User: How does a binder grip a site where greasy side chains lie among exposed backbone groups and charges? The target is a CheW-like domain-containing protein from Spirochaetota.

Target sequence: MAEAISGRYLTFVLADELFAVPVGRVEVVLEMQRVTRVPNALPFIRGVTNHRGSVIPVVDPLLRLEGVPVDLEADPAIIVLQLDFSGEALSIGMLADGVREVMDLEQSMIEAPPRLGGRMDSRFIQGIGKTPGGFVVILDLDAAFAATSDGVAS

Starting minibinder: SELEEKMRRLYEKFERGELSEEDVENLSDEEAFALLRYMESRGFDPAAFYPDGSSKSFSPFSEGDPYYYYAREQLLKFVRILFRFFR

The two are predicted to dock like this:
Amino acid sequence: MAEAISGRYLTFVLADELFAVPVGRVEVVLEMQRVTRVPNALPFIRGVTNHRGSVIPVVDPLLRLEGVPVDLEADPAIIVLQLDFSGEALSIGMLADGVREVMDLEQSMIEAPPRLGGRMDSRFIQGIGKTPGGFVVILDLDAAFAATSDGVAS
Amino acid sequence: SELEEKMRRLYEKFERGELSEEDVENLSDEEAFALLRYMESRGFDPAAFYPDGSSKSFSPFSEGDPYYYYAREQLLKFVRILFRFFR
Repeated sequence: MAEAISGRYLTFVLADELFAVPVGRVEVVLEMQRVTRVPNALPFIRGVTNHRGSVIPVVDPLLRLEGVPVDLEADPAIIVLQLDFSGEALSIGMLADGVREVMDLEQSMIEAPPRLGGRMDSRFIQGIGKTPGGFVVILDLDAAFAATSDGVAS
Repeated sequence: SELEEKMRRLYEKFERGELSEEDVENLSDEEAFALLRYMESRGFDPAAFYPDGSSKSFSPFSEGDPYYYYAREQLLKFVRILFRFFR
């Protein structure tokens, strides 16, 4: 998998830790809205919601990374993102406890993901950004939410 | 009725994660809308299918519902989500 590269990142909070995704993958940030549960969904799928007249899945990155659900009653944000499913673009809504600033990460600020055996699943981490305010975890969006061997579209 | 029996079979496939694009592509607009209403009658919240996020009590066969003619398209989008995240 490709390592994280310098660029502009949208930062957000999950369980009091700071995370980031490339800003170019972000379509829009929505206030919490109705999420419809779907039976037999994969564990990290909290349901579906309507975005611009289309049904999109709502995914829970905290569930995916650490096995702990985002608290929907705390009115999390929904970050609408573009995923790449083997060359096919798909919009998803990703839950976040709160959205922070857009920040520039220079390559010298970015390190390879840690190899530590913690709660966080390192398969879904693209890198660690070192900032004056602390560390930011750079998610690998496609690895976390798009990398299925069975691909729904095919 | 034949329509009700068809909707029940399709709903069972949906609950098992087996509702396919082919299943939906073979539906008429009336059948697609009926499936959405059947899903609602079974407790599924169809809010994701309406742009304003509201669920309304509509007749499953009423052409007065502004989304009646779009039901099949919305179901196709939904099924694609299912296949990406249920298998």

Advisor: It has to cover the hydrophobic surface while giving buried polar groups partners to replace water. All structures and outcomes here come from computation, not from laboratory measurement. Each variant is compared with the incumbent, the best design so far.

User: What happens with A48→Y and F83→L?

Advisor: Loop residue A48 touches target V48 and T49 and makes a backbone hydrogen bond to target N50; F83 has no consistent contact. Predicted binding is weaker, and the variant cannot be placed reliably. Tyrosine may crowd the site, though either substitution could be responsible.

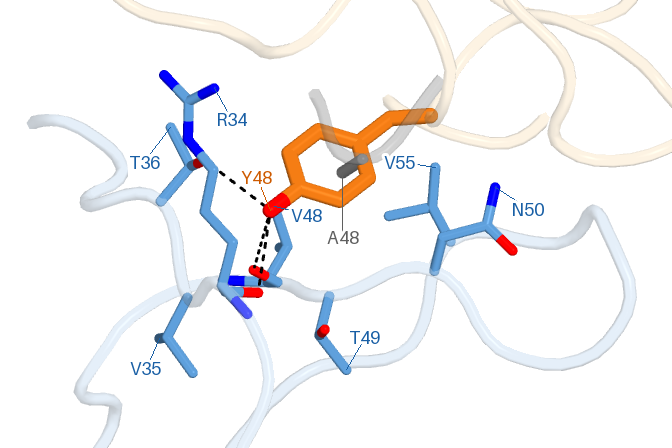
A48→Y near target V48, T49 and N50, with the old side chain gray, the new orange and target residues blue. Only one of the repeated predictions is pictured each time, with dashes for its possible hydrogen bonds; the description keeps to bonds found in a majority of the models.

User: And F86→W?

Advisor: F86, in the binder's tail, rests against target V38, N40 and A41. Predicted affinity rises sharply, making this the incumbent. Tryptophan only grazes those residues and target L42, but binder R87 gains a backbone-to-backbone hydrogen bond with target N40. The larger ring may help by repositioning the tail.

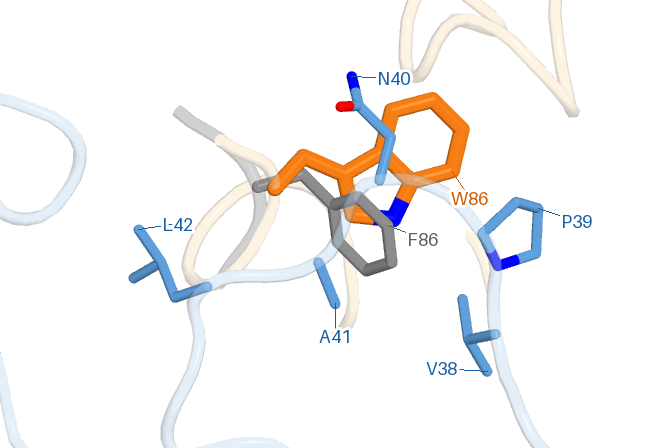
F86→W beside target V38 through L42.

User: What about F78→W with L82→Y?

Advisor: Both sit in helix 4 against target V38, and F78 also meets target V48. The modelled interaction gets weaker. W78 keeps those contacts and Y82 hydrogen-bonds to target N40's backbone, but the binder shifts, perhaps to accommodate the added bulk.

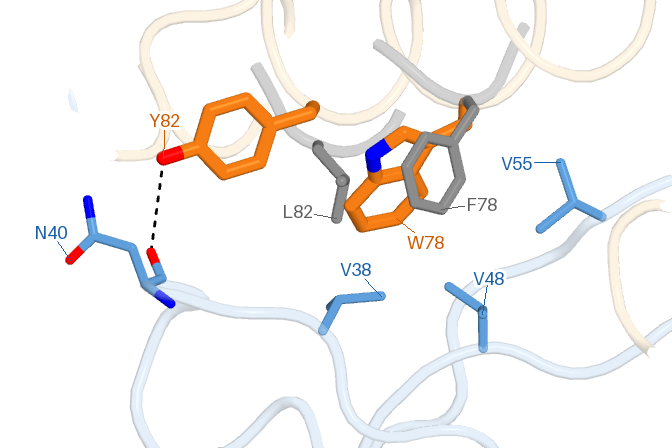
F78→W and L82→Y with target V38, N40 and V48.

User: D29→P and K56→F?

Advisor: Neither D29, in helix 3, nor loop residue K56 consistently touches the target. Predicted binding is essentially unchanged, so the incumbent stays. The replacements also lie off the interface.

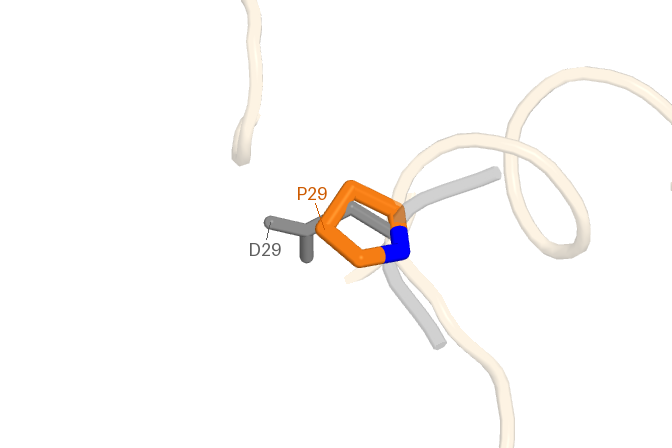
D29→P, with no target residue close enough to draw.

User: How about Q74→F with W86→F?

Advisor: Q74, in helix 4, hydrogen-bonds to target G53's backbone, while W86 brushes the target loop around N40. Predicted affinity falls steeply, with no dependable binding geometry. The pair undoes the earlier gain and removes a hydrogen-bonding amide, so both may contribute.

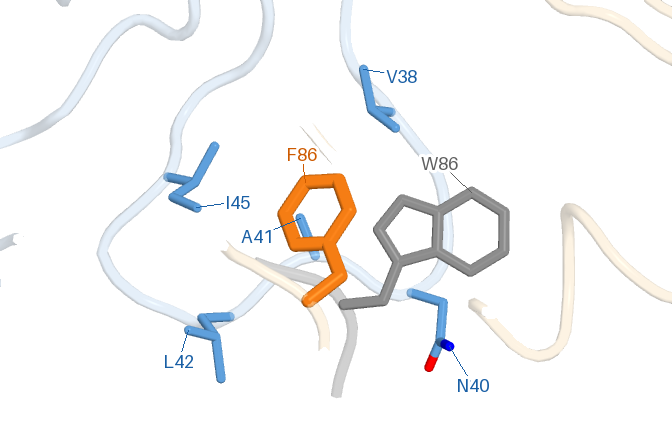
W86→F near target V38, N40 and A41.

User: What does D29→P do alongside L82→M?

Advisor: D29 lies off the interface, and L82 touches target V38. The modelled interaction gets much stronger, and both substitutions join W86 in the incumbent. M82 reaches target A41 as well as V38, binder I81 gains target V55, and W86 settles against target N40. Flexible methionine is the likelier cause, since P29 makes no steady contact and appears in an earlier neutral pair.

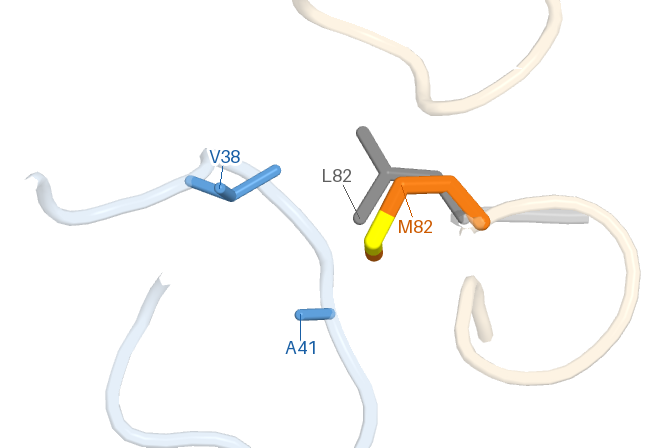
L82→M with target V38 and A41.

User: And S59→E with A71→P?

Advisor: Loop residue S59 and helix 4 residue A71 lack stable target contacts. Predicted affinity holds about level, and neither substitution is kept. Their replacements also stay clear of the target, although binder R87 picks up target P43.

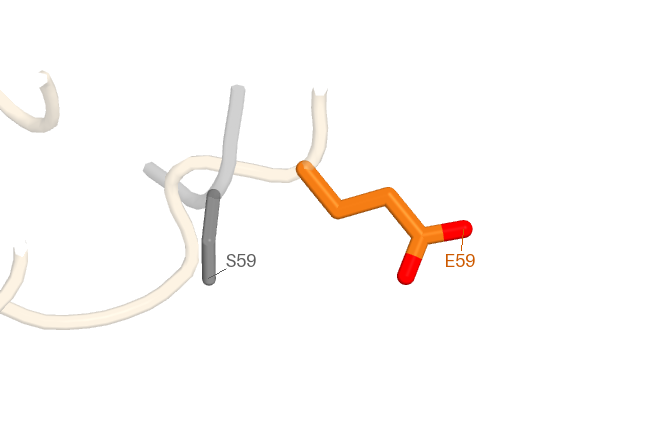
S59→E, with no target residue within drawing range.

User: What about F44→R?

Advisor: F44, in a binder loop, lies against target T36. Predicted binding is far weaker, and the binder's placement becomes uncertain. Arginine probably sacrifices useful aromatic packing while bringing positive charge near the target's arginines.

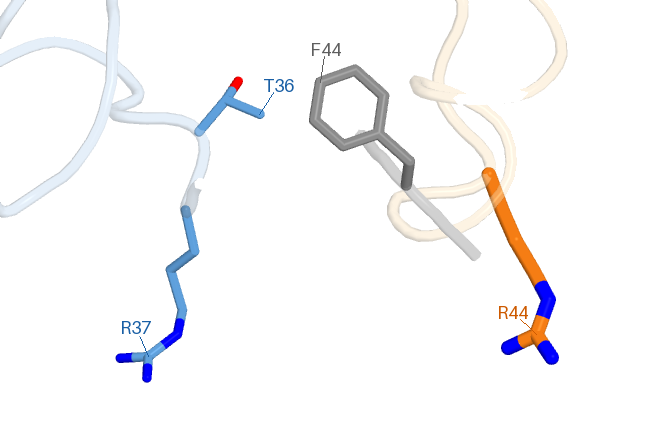
F44→R overlaid on the earlier pose, near target T36 and R37.

User: F14→V?

Advisor: F14, in helix 1, covers target P39. The modelled interaction gets much weaker. Valine hardly reaches the proline, suggesting that this contact needs the reach and flat face of a ring.

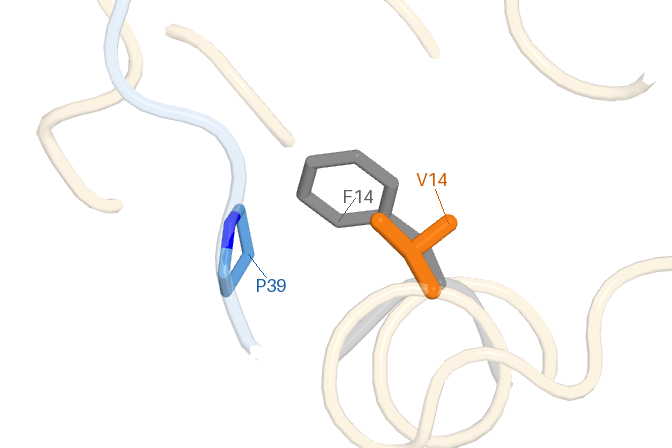
F14→V beside target P39.

User: How do Y70→R and F85→L fare?

Advisor: In helix 4, Y70 hydrogen-bonds to target G53's backbone. Binder F85 nestles among target F44, I45, P57, F85 and L90, with a backbone bond to target L42. Predicted affinity falls a long way. R70 keeps its bond, but leucine retains only target F85, so an underfilled pocket is a plausible cause.

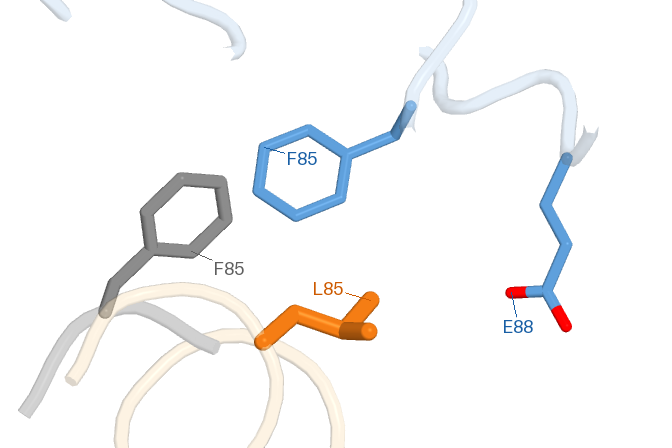
Binder F85→L near target F85 and E88.

User: And E15→S with F78→M?

Advisor: E15, in helix 1, skims target P39 and N40, while F78 presses against target V38 and V48. Predicted binding is weaker. Serine keeps the light contacts, whereas methionine loses both partners and just brushes target V55. Lost ring packing may explain the result.

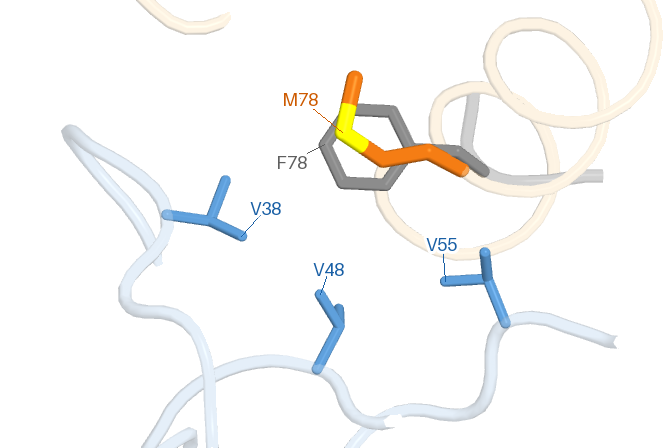
F78→M with target V38, V48 and V55.

User: What about D45→E and K77→L?

Advisor: Loop residue D45 forms a salt bridge with target R34 and a backbone bond to target T36; K77, in helix 4, hydrogen-bonds to target S54. The modelled interaction weakens. E45 keeps only the backbone bond, and L77 trades its hydrogen bond for contact with target V55. Either polar loss could matter.

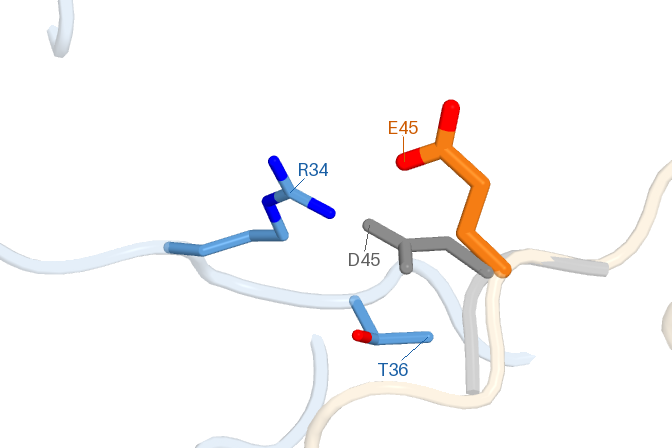
D45→E near target R34 and T36.

User: A48→R with F85→Y?

Advisor: A48 adjoins target V48 through N50, and binder F85 fills the hydrophobic pocket. Predicted affinity falls. R48 bonds to target R34's backbone but approaches its positive charge, while Y85 bonds to target F145's backbone and loses target L90. Repulsion or the cost of burying a hydroxyl may outweigh the new bonds.

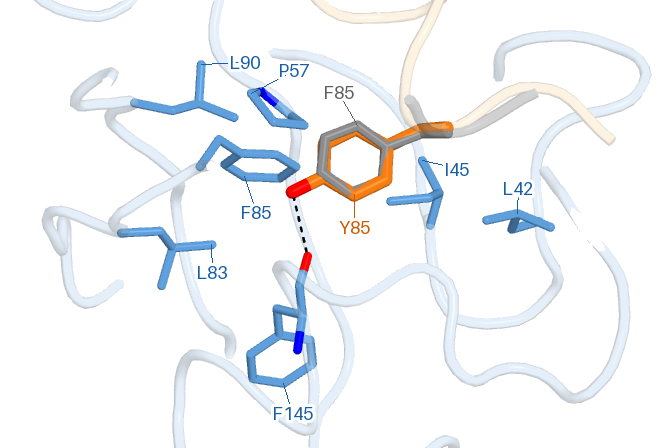
Binder F85→Y among target I45, P57, F85, L90 and F145.

User: What comes of Q74→L and R87→Y?

Advisor: Q74 bonds to target G53's backbone. Terminal R87 lies along target N40 through L42, bonding to the backbone at N40 and A41. Predicted binding is much weaker. L74 has no lasting contact, Y87 gains target P43 but loses the A41 bond, and binder K77 releases target S54. Added hydrophobic contact apparently cannot replace those hydrogen bonds.

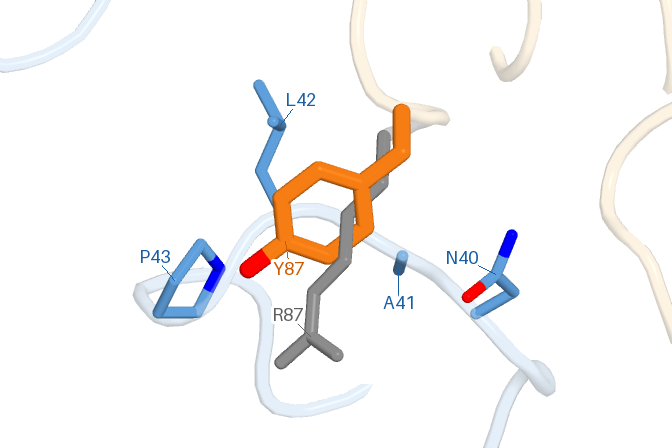
R87→Y beside target N40 through P43.

User: And F85→Y with R87→F?

Advisor: Binder F85 occupies the pocket, and R87 holds the neighbouring target loop. The modelled interaction gets weaker. Y85 again bonds to target F145 but loses target P57 and L90, while F87 loses both of arginine's hydrogen bonds. Either change could account for it.

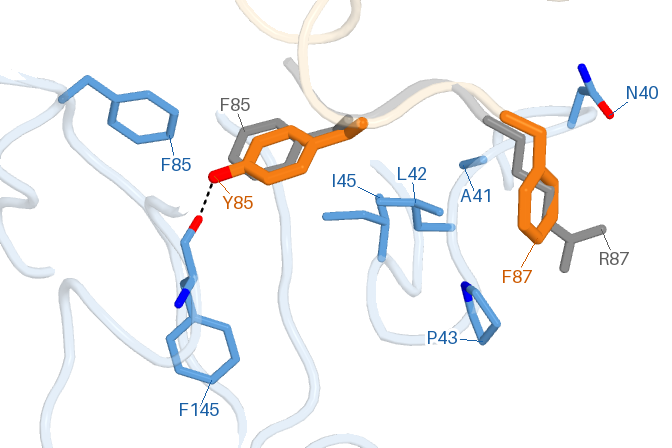
Binder F85→Y and R87→F near target N40, A41, I45 and F145.

User: What about D45→Q alone?

Advisor: D45 pairs with target R34 and bonds to target T36. Predicted affinity falls. Glutamine preserves the backbone bond but loses the salt bridge, as glutamate does, suggesting that both charge and length matter.

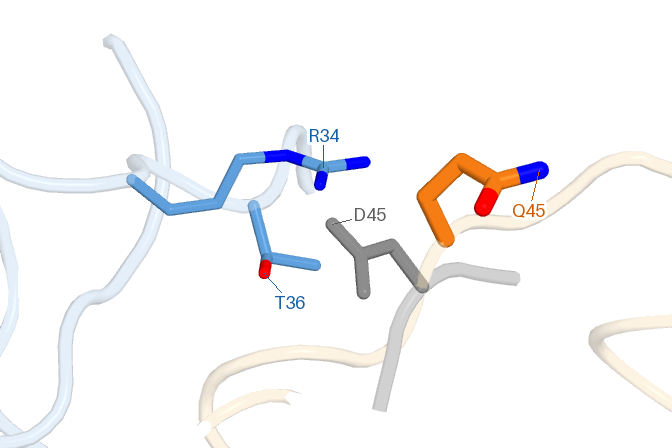
D45→Q with target R34 and T36.

User: E15→W with F85→E?

Advisor: E15 lightly touches target P39 and N40, and binder F85 sits in the pocket. Predicted binding is far weaker. W15 gains packing against target P39 and a backbone bond to target N40, but E85 merely grazes target F85, the binder shifts, and W86 loses loop contacts. A carboxylate probably suits this greasy pocket poorly.

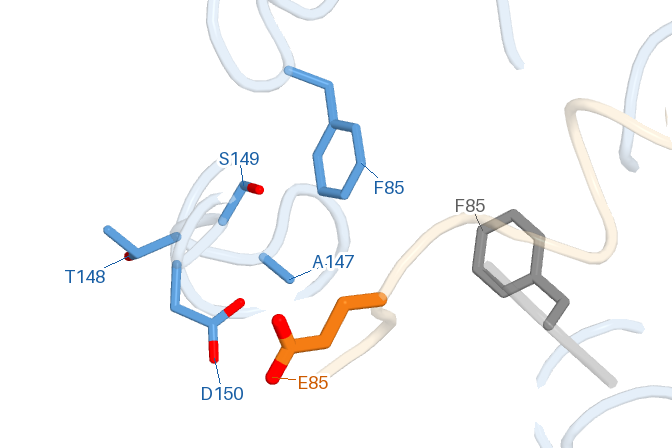
Binder F85→E near target F85 and A147 through D150.

User: Which design comes out best?

Advisor: The one carrying D29→P, L82→M and F86→W, with a confidently modelled interface and much stronger predicted binding than the start.

Final sequence: SELEEKMRRLYEKFERGELSEEDVENLSPEEAFALLRYMESRGFDPAAFYPDGSSKSFSPFSEGDPYYYYAREQLLKFVRIMFRFWR

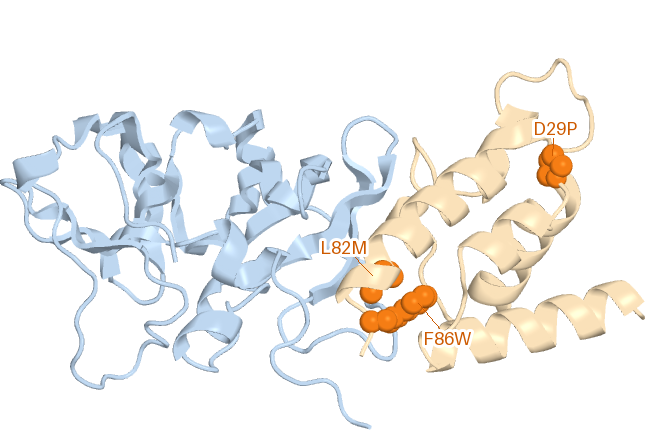
The final complex, with the target pale blue, the binder pale orange and the substituted side chains as orange spheres.

User: What does this target want from a binder?

Advisor: The predictions favor closely fitted hydrophobic side chains: phenylalanine at binder position 14 against target P39, at 44 against target T36, at 78 over target V38 and V48, and at 85 in the pocket. Along the target loop around N40, they favor tryptophan at 86 and probably methionine at 82.

They also favor a polar rim, with binder D45 paired to target R34, Q74, K77 and R87 supplying hydrogen bonds, and a small residue at 48. The evidence is clearest at 14, 44, 45 and 86, where substitutions come singly. The changes to avoid are shrinking the aromatic anchors or giving them charges, crowding 78 and 82 together, and trading polar contacts for more hydrophobic surface.